Researcher: The target is a DUF2442 domain-containing protein from Pseudomonadota: MHKHNIRQAKYHDGYKIFLGFDDGLKGIVDLKNFIFNNSFSAFKRLQDKNQFKNFILENHTLAWGNDLDLAPEFLYDLLKKTIKN

The starting antibody Fv, numbered sequentially along each chain, is: VH: EVQLVESGGGLIQPGGSLRLSCAASGLIVSLKLMSWVRQAPGKGLEWVSVIYRDGDTDYADSVKGRFTISRDNSKNTLYLQMNSLRAEDTAVYYCARGLFSFDSWGQGTLVTVSS VL: DIQMTQSPSSLSASVGDRVTITCQASQDIYVLLNWYQQKPGKAPKLLIYDASNLHTGVPSRFSGSGSGTDFTFTISSLQPEDIATYYCQQGLNHTITFGQGTRLEIK

In silico complex, binder last:
Amino acid sequence: MHKHNIRQAKYHDGYKIFLGFDDGLKGIVDLKNFIFNNSFSAFKRLQDKNQFKNFILENHTLAWGNDLDLAPEFLYDLLKKTIKN
Amino acid sequence: EVQLVESGGGLIQPGGSLRLSCAASGLIVSLKLMSWVRQAPGKGLEWVSVIYRDGDTDYADSVKGRFTISRDNSKNTLYLQMNSLRAEDTAVYYCARGLFSFDSWGQGTLVTVSS
Amino acid sequence: DIQMTQSPSSLSASVGDRVTITCQASQDIYVLLNWYQQKPGKAPKLLIYDASNLHTGVPSRFSGSGSGTDFTFTISSLQPEDIATYYCQQGLNHTITFGQGTRLEIK
Repeated sequence: MHKHNIRQAKYHDGYKIFLGFDDGLKGIVDLKNFIFNNSFSAFKRLQDKNQFKNFILENHTLAWGNDLDLAPEFLYDLLKKTIKN
Repeated sequence: EVQLVESGGGLIQPGGSLRLSCAASGLIVSLKLMSWVRQAPGKGLEWVSVIYRDGDTDYADSVKGRFTISRDNSKNTLYLQMNSLRAEDTAVYYCARGLFSFDSWGQGTLVTVSS
Repeated sequence: DIQMTQSPSSLSASVGDRVTITCQASQDIYVLLNWYQQKPGKAPKLLIYDASNLHTGVPSRFSGSGSGTDFTFTISSLQPEDIATYYCQQGLNHTITFGQGTRLEIK
């Protein structure tokens, strides 16, 4: 299996984003735990909701500029765990 | 244009086995979430199973352990192997693209499980 | 499992009438609710996805609205070809569930 591509992303509320992938996987991911509980200092600015909701789709994934993005495989796996729970 | 054509339905006795096929065109089965959805005569719709792009699968509780979804990528075909069939498995079985919404459907194949 | 309660179970209406069907989920499903039309002897057809989005090729007299647990499907002016059973379906998790259906007939 090669990389997964995000076709659609829409801010929902809080730290939740609706994601749709090119294979039909879709739903809402909650990124709060990742943003507040990871050790990567580059993601700390996304704790500000105004910064968090100001994402774009870049290279078929979520990006916030300045080379800050999330691996599409991470988002895919997170979404798949959410829908299977 | 997406076309999904189911086949393999028929009359079978309880405890029997049957394999359904869904030949696809206008999409590549291995690149999409693909599902089976069934409808008992005069009843509503019931999701049965899904195969994910990575080959992972999920099943409705009513069929777990008895049904197996699979695909053959070289034939662009989805399968449903149905074992230990019961009267309550009697239904029209639809092949559908998706899981979270079903945006393409076949015309269905009837499975009748009866003595 | 997420229970989908659809109302009414059947209705009759005249050509030109506004028809409304409701669907209630047993838990918050955000906007992840779809509507299908099934004519007798045919496969279901997707009409509305994610509560309010019209699927390609679906006439504009069909619409949907709602979020959370309460959803509405509307036909603005009923046509003879709209005789069908209509189903809602939640798409929040992999354990997909449908409403029981609403059979629509012309008076």

Modeller: All structures and binding effects here are computational predictions, with no experimental measurements behind them.

Researcher: With the starting design as the baseline, what does heavy F100->L do?

Modeller: The modelled interface deteriorates sharply. Heavy F100, in CDR-H3, rests against target L25, K26 and I83, and with leucine there the complex has no reliable placement. Leucine is hydrophobic but smaller, so it may fill that space too loosely in this particular design.

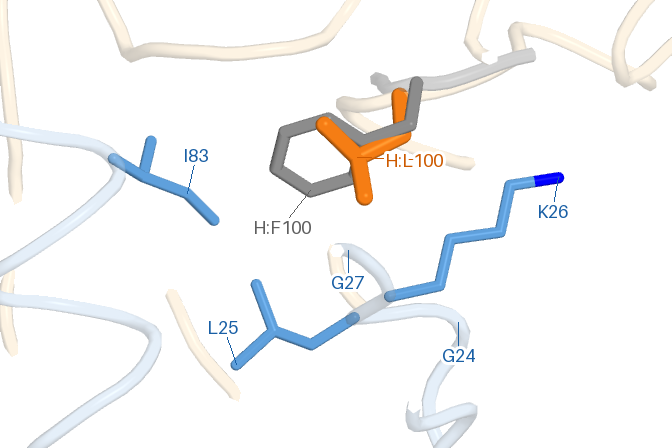
Heavy F100->L is shown near target L25, K26 and I83, with the old side chain gray, the new one orange and target residues blue. Only one of the repeated predictions is pictured each time, with dashes for its possible hydrogen bonds; the text counts only contacts that most of the models share.

Researcher: And light D50->N, in CDR-L2?

Modeller: The modelled interaction gets weaker. Light D50 forms a salt bridge with target K26. Asparagine is similar in size but uncharged, and the antibody adopts a different pose, where light N50 touches and hydrogen-bonds to target E73. The charge pair probably helps fix the original orientation.

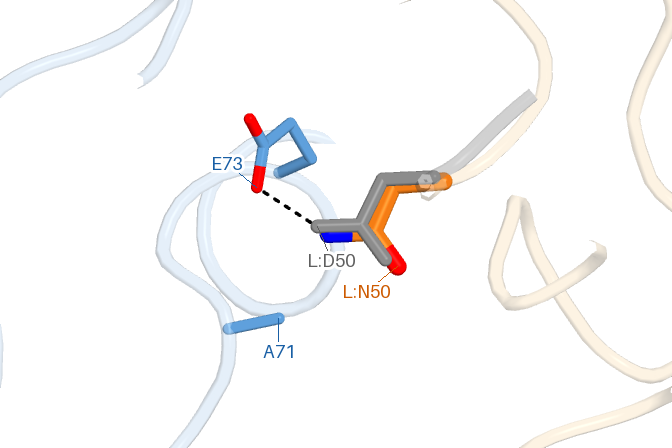
Light D50->N is shown near target A71 and E73, with the old binder laid onto the new pose.

Researcher: What about heavy L33->D + Y52->A + S101->A?

Modeller: The calculation strongly disfavors that combination. In the baseline, heavy L33 lies against target D23 and L25, with a backbone hydrogen bond to D23. Heavy Y52 covers target L25 and K80, and heavy S101 hydrogen-bonds to target K26. The variant has no dependable pose. It puts an acid beside an acid and removes a ring and a hydroxyl, so any of these could be responsible.

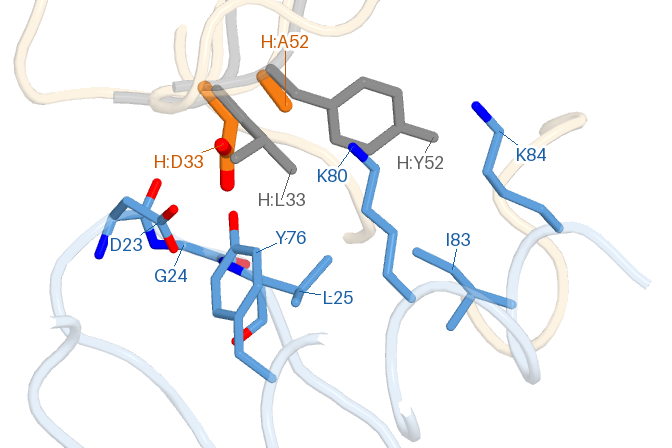
Heavy L33->D + Y52->A is shown near target D23, L25 and K80, with the variant laid onto the earlier pose.

Researcher: How does heavy Y52->Q fare alone?

Modeller: It is expected to hurt badly. The CDR-H2 tyrosine offers a broad, flat face to target L25 and K80, and with glutamine no convincing complex emerges. A flexible polar side chain seems a poor substitute for a ring against a leucine and the hydrocarbon stem of a lysine.

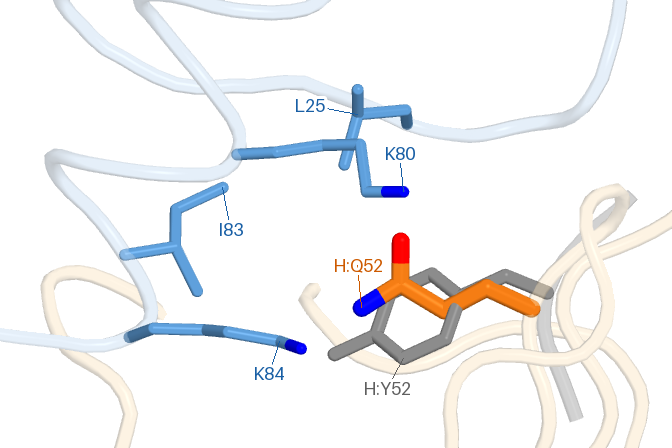
Heavy Y52->Q is shown with target L25, K80, I83 and K84.

Researcher: The next trial is heavy T57->V.

Modeller: The modelled interface is essentially unchanged. Threonine and valine have similar shapes, and at this CDR-H2 position each only grazes target K84, so the hydroxyl appears to contribute little. The baseline keeps threonine.

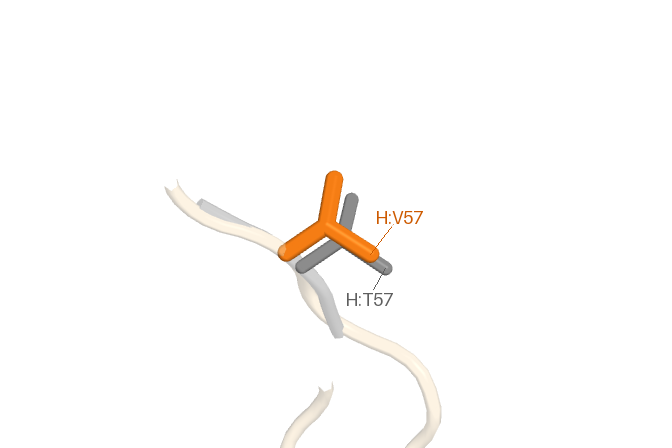
Heavy T57->V is shown, with no target residue close enough to be drawn.

Researcher: What happens with heavy L31->I + D56->T + F100->G?

Modeller: The modelled interaction gets much weaker. Heavy L31 only brushes target D23, but heavy D56 makes salt bridges with target K80 and K84, and heavy F100 contacts target L25, K26 and I83. The variant cannot be placed with confidence. Losing the charge and the whole hydrophobic side chain are both plausible causes, and this trial cannot separate them.

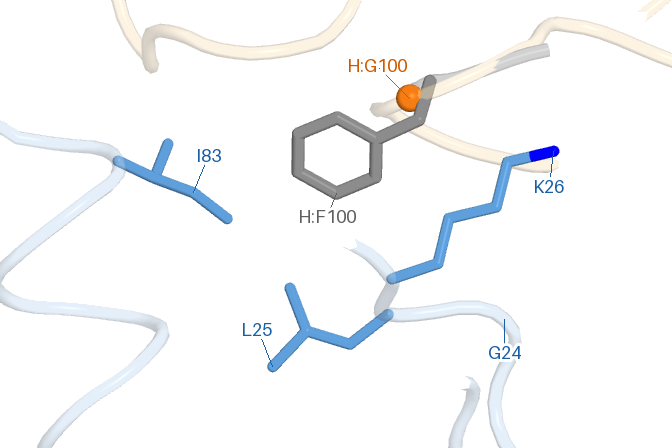
Heavy F100->G is shown with target G24, L25, K26 and I83.

Researcher: And heavy L33->Y + D54->E + D56->Y?

Modeller: Together they are expected to hurt severely. Heavy D54 and D56 both pair with target K80, D56 also reaches target K84, and heavy L33 sits by target D23 and L25. No trustworthy pose remains after the mutations. The tyrosines may crowd the site, and one removes a negative charge, but no single mutation can be blamed.

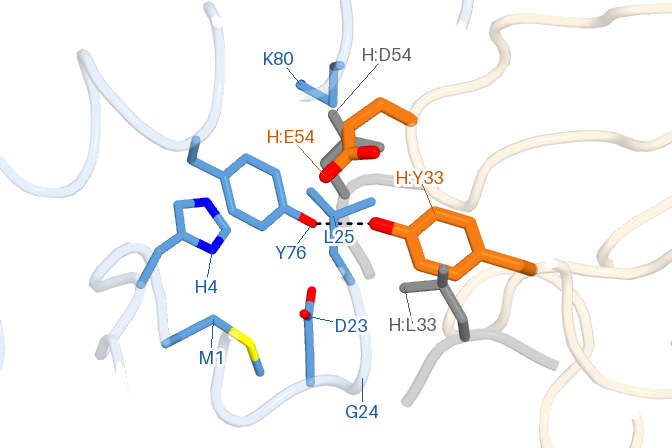
Heavy L33->Y + D54->E is shown near target D23, L25, Y76 and K80.

Researcher: How about heavy D58->E?

Modeller: The calculation is about neutral on it. Glutamate preserves the salt bridge from this CDR-H2 position to target K84 and also lies along that lysine, as heavy Y52 now does. Charge seems to matter more here than length. The starting design remains the baseline.

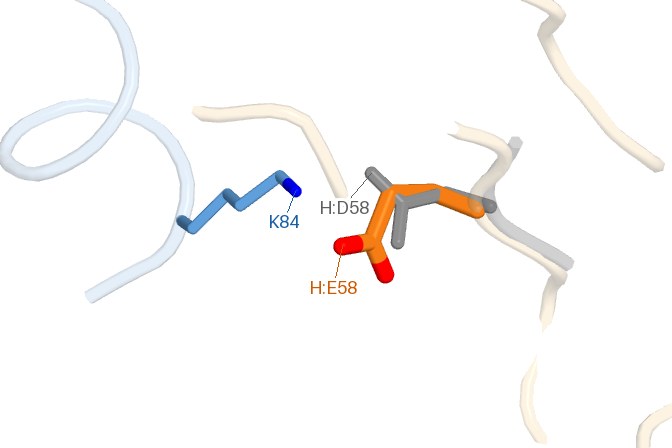
Heavy D58->E is shown with target K84.

Researcher: What does heavy R53->S do?

Modeller: The modelled interface improves. Heavy R53, in CDR-H2, has a salt bridge with target D22 and touches target D23. Serine gives up the bridge, stays against D23 and hydrogen-bonds to target D23 and Y76. Heavy L31 also gains contact with target H2, and heavy L33 with target G24. A small polar residue may let the loops settle closer than a long arginine does. This becomes the baseline.

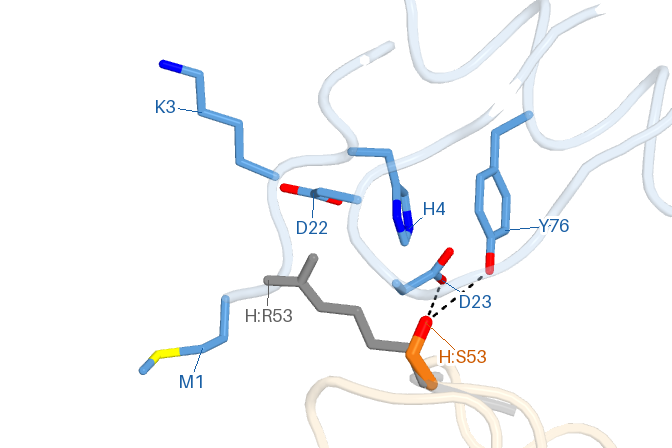
Heavy R53->S is shown near target D22, D23 and Y76.

Researcher: On that baseline, what about heavy L33->I?

Modeller: It is disfavored by the calculation. Isoleucine in CDR-H1 keeps the backbone hydrogen bond to target D23 and the contacts with target D23 and L25. It loses target G24, and heavy L31 leaves target H2. Those modest losses may not explain the result; branching next to the backbone could simply fit less well than leucine's shape.

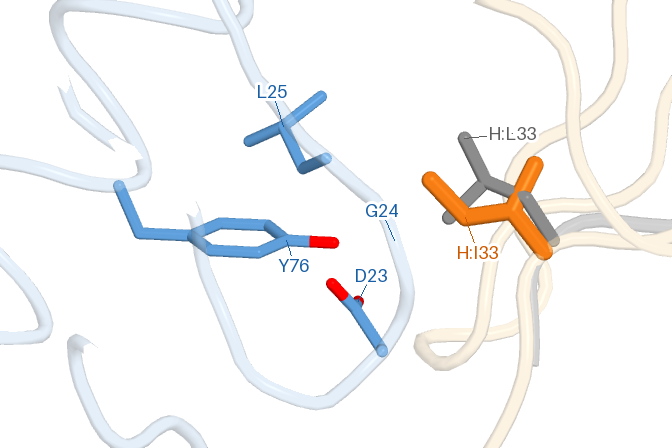
Heavy L33->I is shown with target D23, G24, L25 and Y76.

Researcher: And heavy L31->A, in the same loop?

Modeller: The modelled interaction holds about steady. Leucine touches target H2, whereas alanine only skims target D23. The contact with the histidine therefore looks dispensable, and the baseline stays.

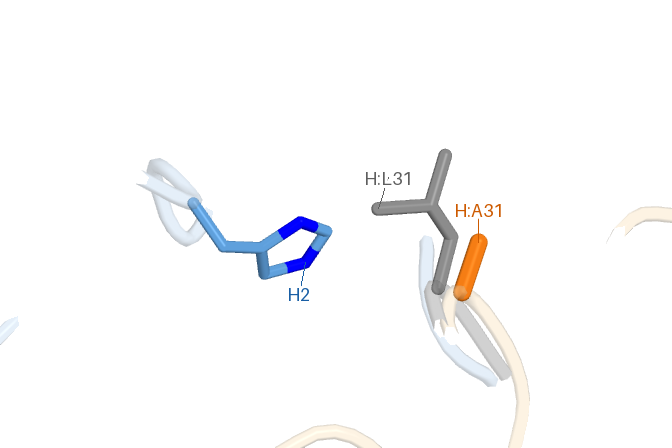
Heavy L31->A is shown with target H2.

Researcher: What about heavy L31->R?

Modeller: That is also expected to make little difference. Arginine likewise loses target H2 and makes only glancing contact with target D23, without a salt bridge. Tolerance of such different side chains suggests a position at the rim of the interface. Leucine stays.

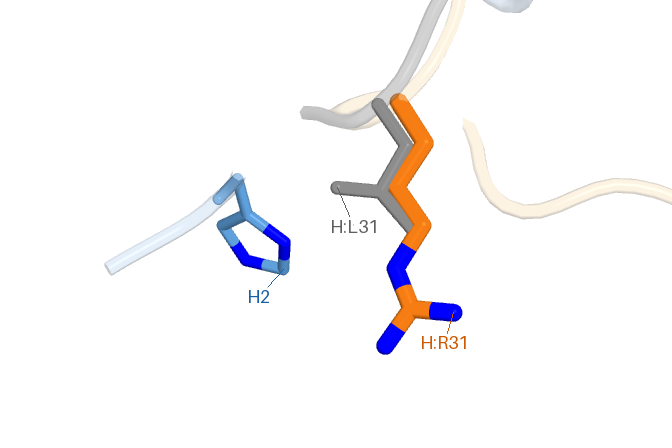
Heavy L31->R is shown with target H2.

Researcher: How does light V31->F fare?

Modeller: The modelled interaction gets stronger. Valine at this CDR-L1 position has no consistent contact with the target, but phenylalanine reaches F18 on a target strand. Heavy Y52 also gains target K84, while heavy L31 loses target H2. The larger ring probably buries hydrophobic surface that valine cannot reach. It joins heavy S53 in the baseline.

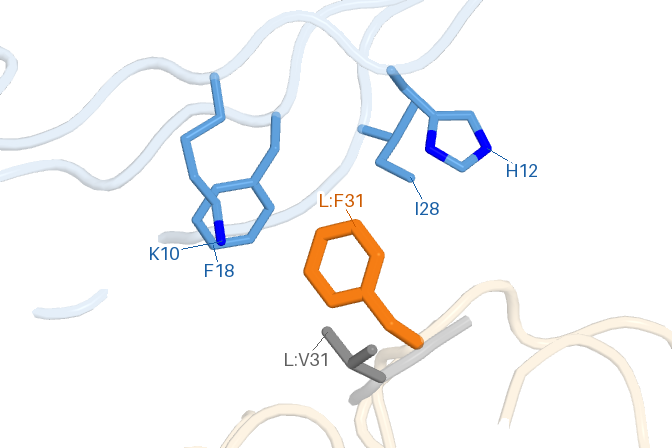
Light V31->F is shown with target K10, H12, F18 and I28.

Researcher: Next is light N93->K, in CDR-L3.

Modeller: The calculation shows no real preference. Asparagine rests against target I83. Lysine keeps that contact, touches target N85 and hydrogen-bonds to the backbone of target T82 and N85. Light L32 gains target I28 and light H94 gains side contact with target I83, while heavy D56 lies less closely against target K80. The added contacts bring no clear predicted benefit, perhaps because bonds at an exposed chain end compete with water. Asparagine stays.

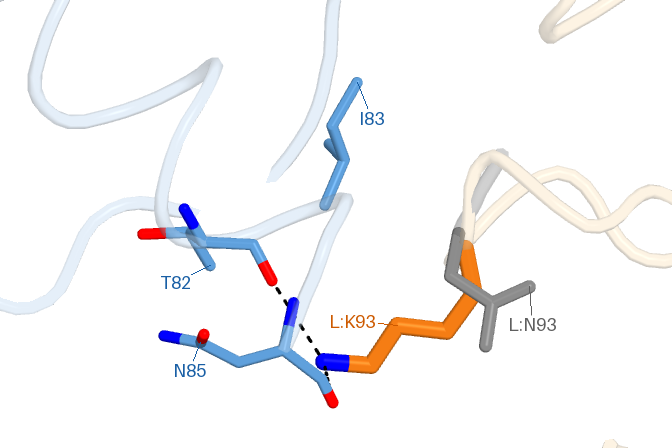
Light N93->K is shown with target T82, I83 and N85.

Researcher: And heavy K32->Y?

Modeller: The modelled interface is much the same. Lysine in CDR-H1 hydrogen-bonds to the backbone of target D22 and leans on target D23. Tyrosine retains only the D23 contact, so the hydrogen bond appears minor or is offset by the ring. The baseline keeps lysine.

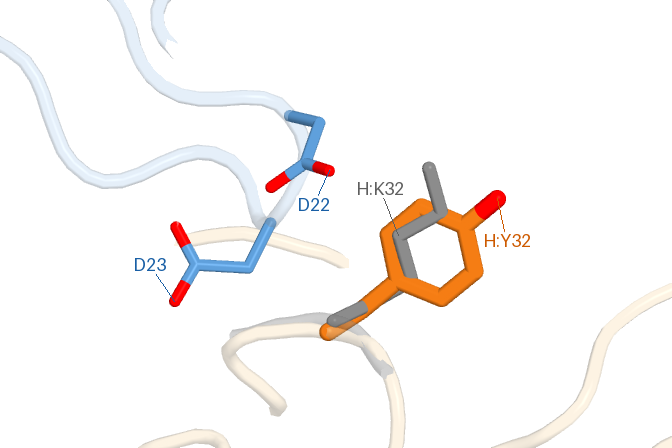
Heavy K32->Y is shown with target D22 and D23.

Researcher: What does light D50->K do?

Modeller: It is heavily disfavored by the calculation. The salt bridge from light D50 to target K26 can no longer form, and the complex has no reliable pose. A lysine would face another positive charge there. Along with the asparagine result, this suggests the position needs an acid.

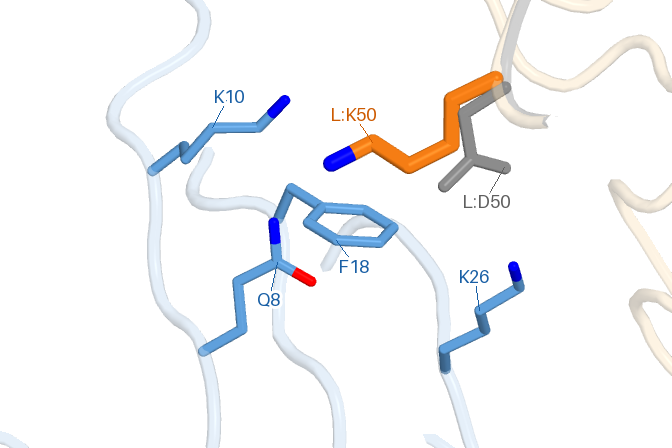
Light D50->K is shown near target K10, F18 and K26, with the variant laid onto the earlier pose.

Researcher: What about heavy F100->L + light H94->Y + light T95->L?

Modeller: The combination is expected to help. Heavy L100 contacts target L25, K26 and I83, just as phenylalanine does. In CDR-L3, light Y94 keeps the backbone-to-backbone hydrogen bond with target I83 and the contact with target K84, and trades histidine's additional hydrogen bond for packing against I83. Light position 95 has no lasting target contact with either residue. Elsewhere, light F31 gains target I28, light N93 hydrogen-bonds to the backbone of target I83, and heavy L33 loses target G24.

Heavy F100->L alone is very costly in the starting design, so its effect seems to depend on context. The accompanying mutations, or heavy S53 and light F31, may accommodate it. None of the three can be credited individually, and all enter the baseline.

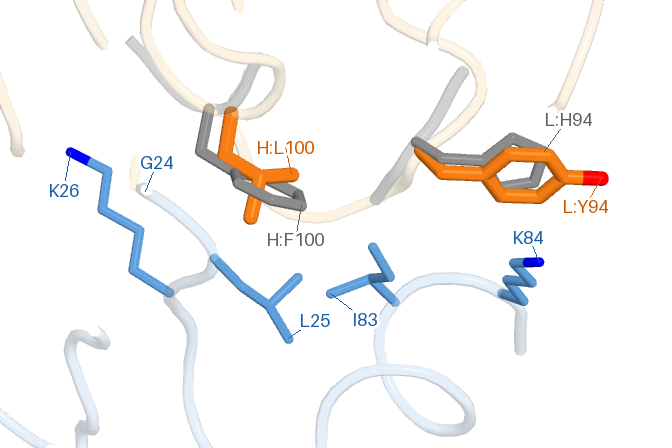
Heavy F100->L + light H94->Y is shown near target L25, K26, I83 and K84.

Researcher: And light L32->N?

Modeller: The modelled interface deteriorates. Leucine in CDR-L1 lies against target F18, whereas asparagine makes no stable target contact, and light Y30 loses a hydrogen bond to target K16. A polar amide probably suits this hydrophobic patch poorly. Leucine stays.

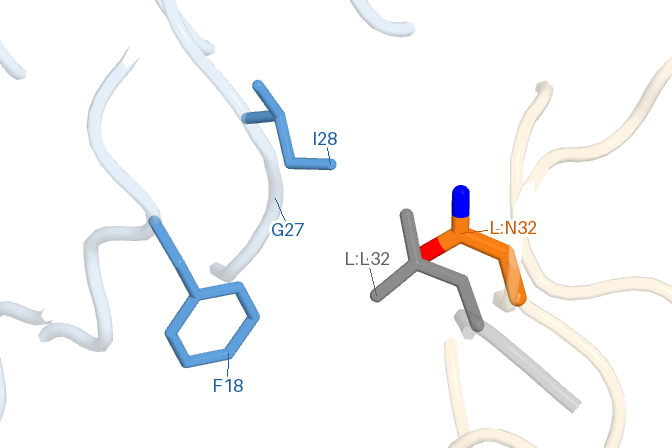
Light L32->N is shown with target F18, G27 and I28.

Researcher: Which design comes out best overall?

Modeller: The one carrying heavy R53->S + heavy F100->L + light V31->F + light H94->Y + light T95->L. The calculation favors it by a wide margin over the start, and its predicted interface is confident.

Its sequence is: VH: EVQLVESGGGLIQPGGSLRLSCAASGLIVSLKLMSWVRQAPGKGLEWVSVIYSDGDTDYADSVKGRFTISRDNSKNTLYLQMNSLRAEDTAVYYCARGLLSFDSWGQGTLVTVSS VL: DIQMTQSPSSLSASVGDRVTITCQASQDIYFLLNWYQQKPGKAPKLLIYDASNLHTGVPSRFSGSGSGTDFTFTISSLQPEDIATYYCQQGLNYLITFGQGTRLEIK

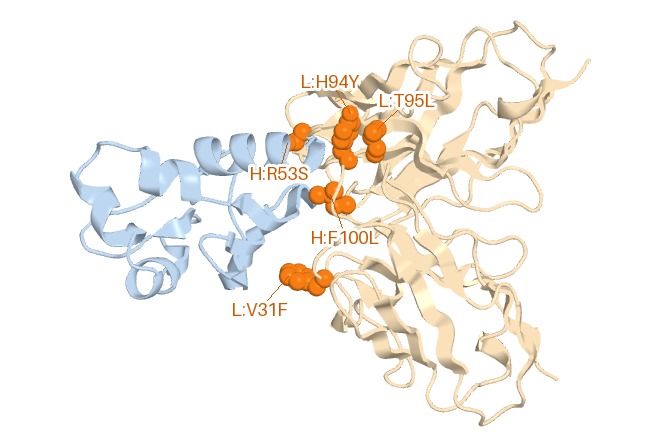
The whole final complex is shown with the target pale blue, the binder pale orange and the side chains that differ from the start as orange spheres.

Researcher: What does this target want from a binder?

Modeller: The predictions favor acids facing its lysines. Light D50 pairs with target K26, and heavy D54, D56 and D58 meet target K80 and K84 on the helix. The evidence is clearest at light 50. Heavy 58 accepts either acid, while heavy 54 and 56 change only in combinations.

They also favor well-fitted hydrophobic side chains: leucine at heavy 33 against target D23 and L25, tyrosine at heavy 52 along target K80 and K84, and phenylalanine or, in a suitable context, leucine at heavy 100 against target L25, K26 and I83. Light Y30, F31 and L32 together cover target H12, F18 and I28.

A small polar serine is preferred to arginine at heavy 53, beside target D23 and Y76. Backbone hydrogen bonds from heavy 33 to target D23 and from light 94 to target I83 persist in the best design. Heavy 31, 32 and 57 and light 93 tolerate the substitutions tried, without clear gain.

The predictions argue against neutralizing or reversing the charge at light 50, putting polar amides at heavy 52 or light 32, and assuming that a similar hydrophobic residue will fit equally well at heavy 33 or 100.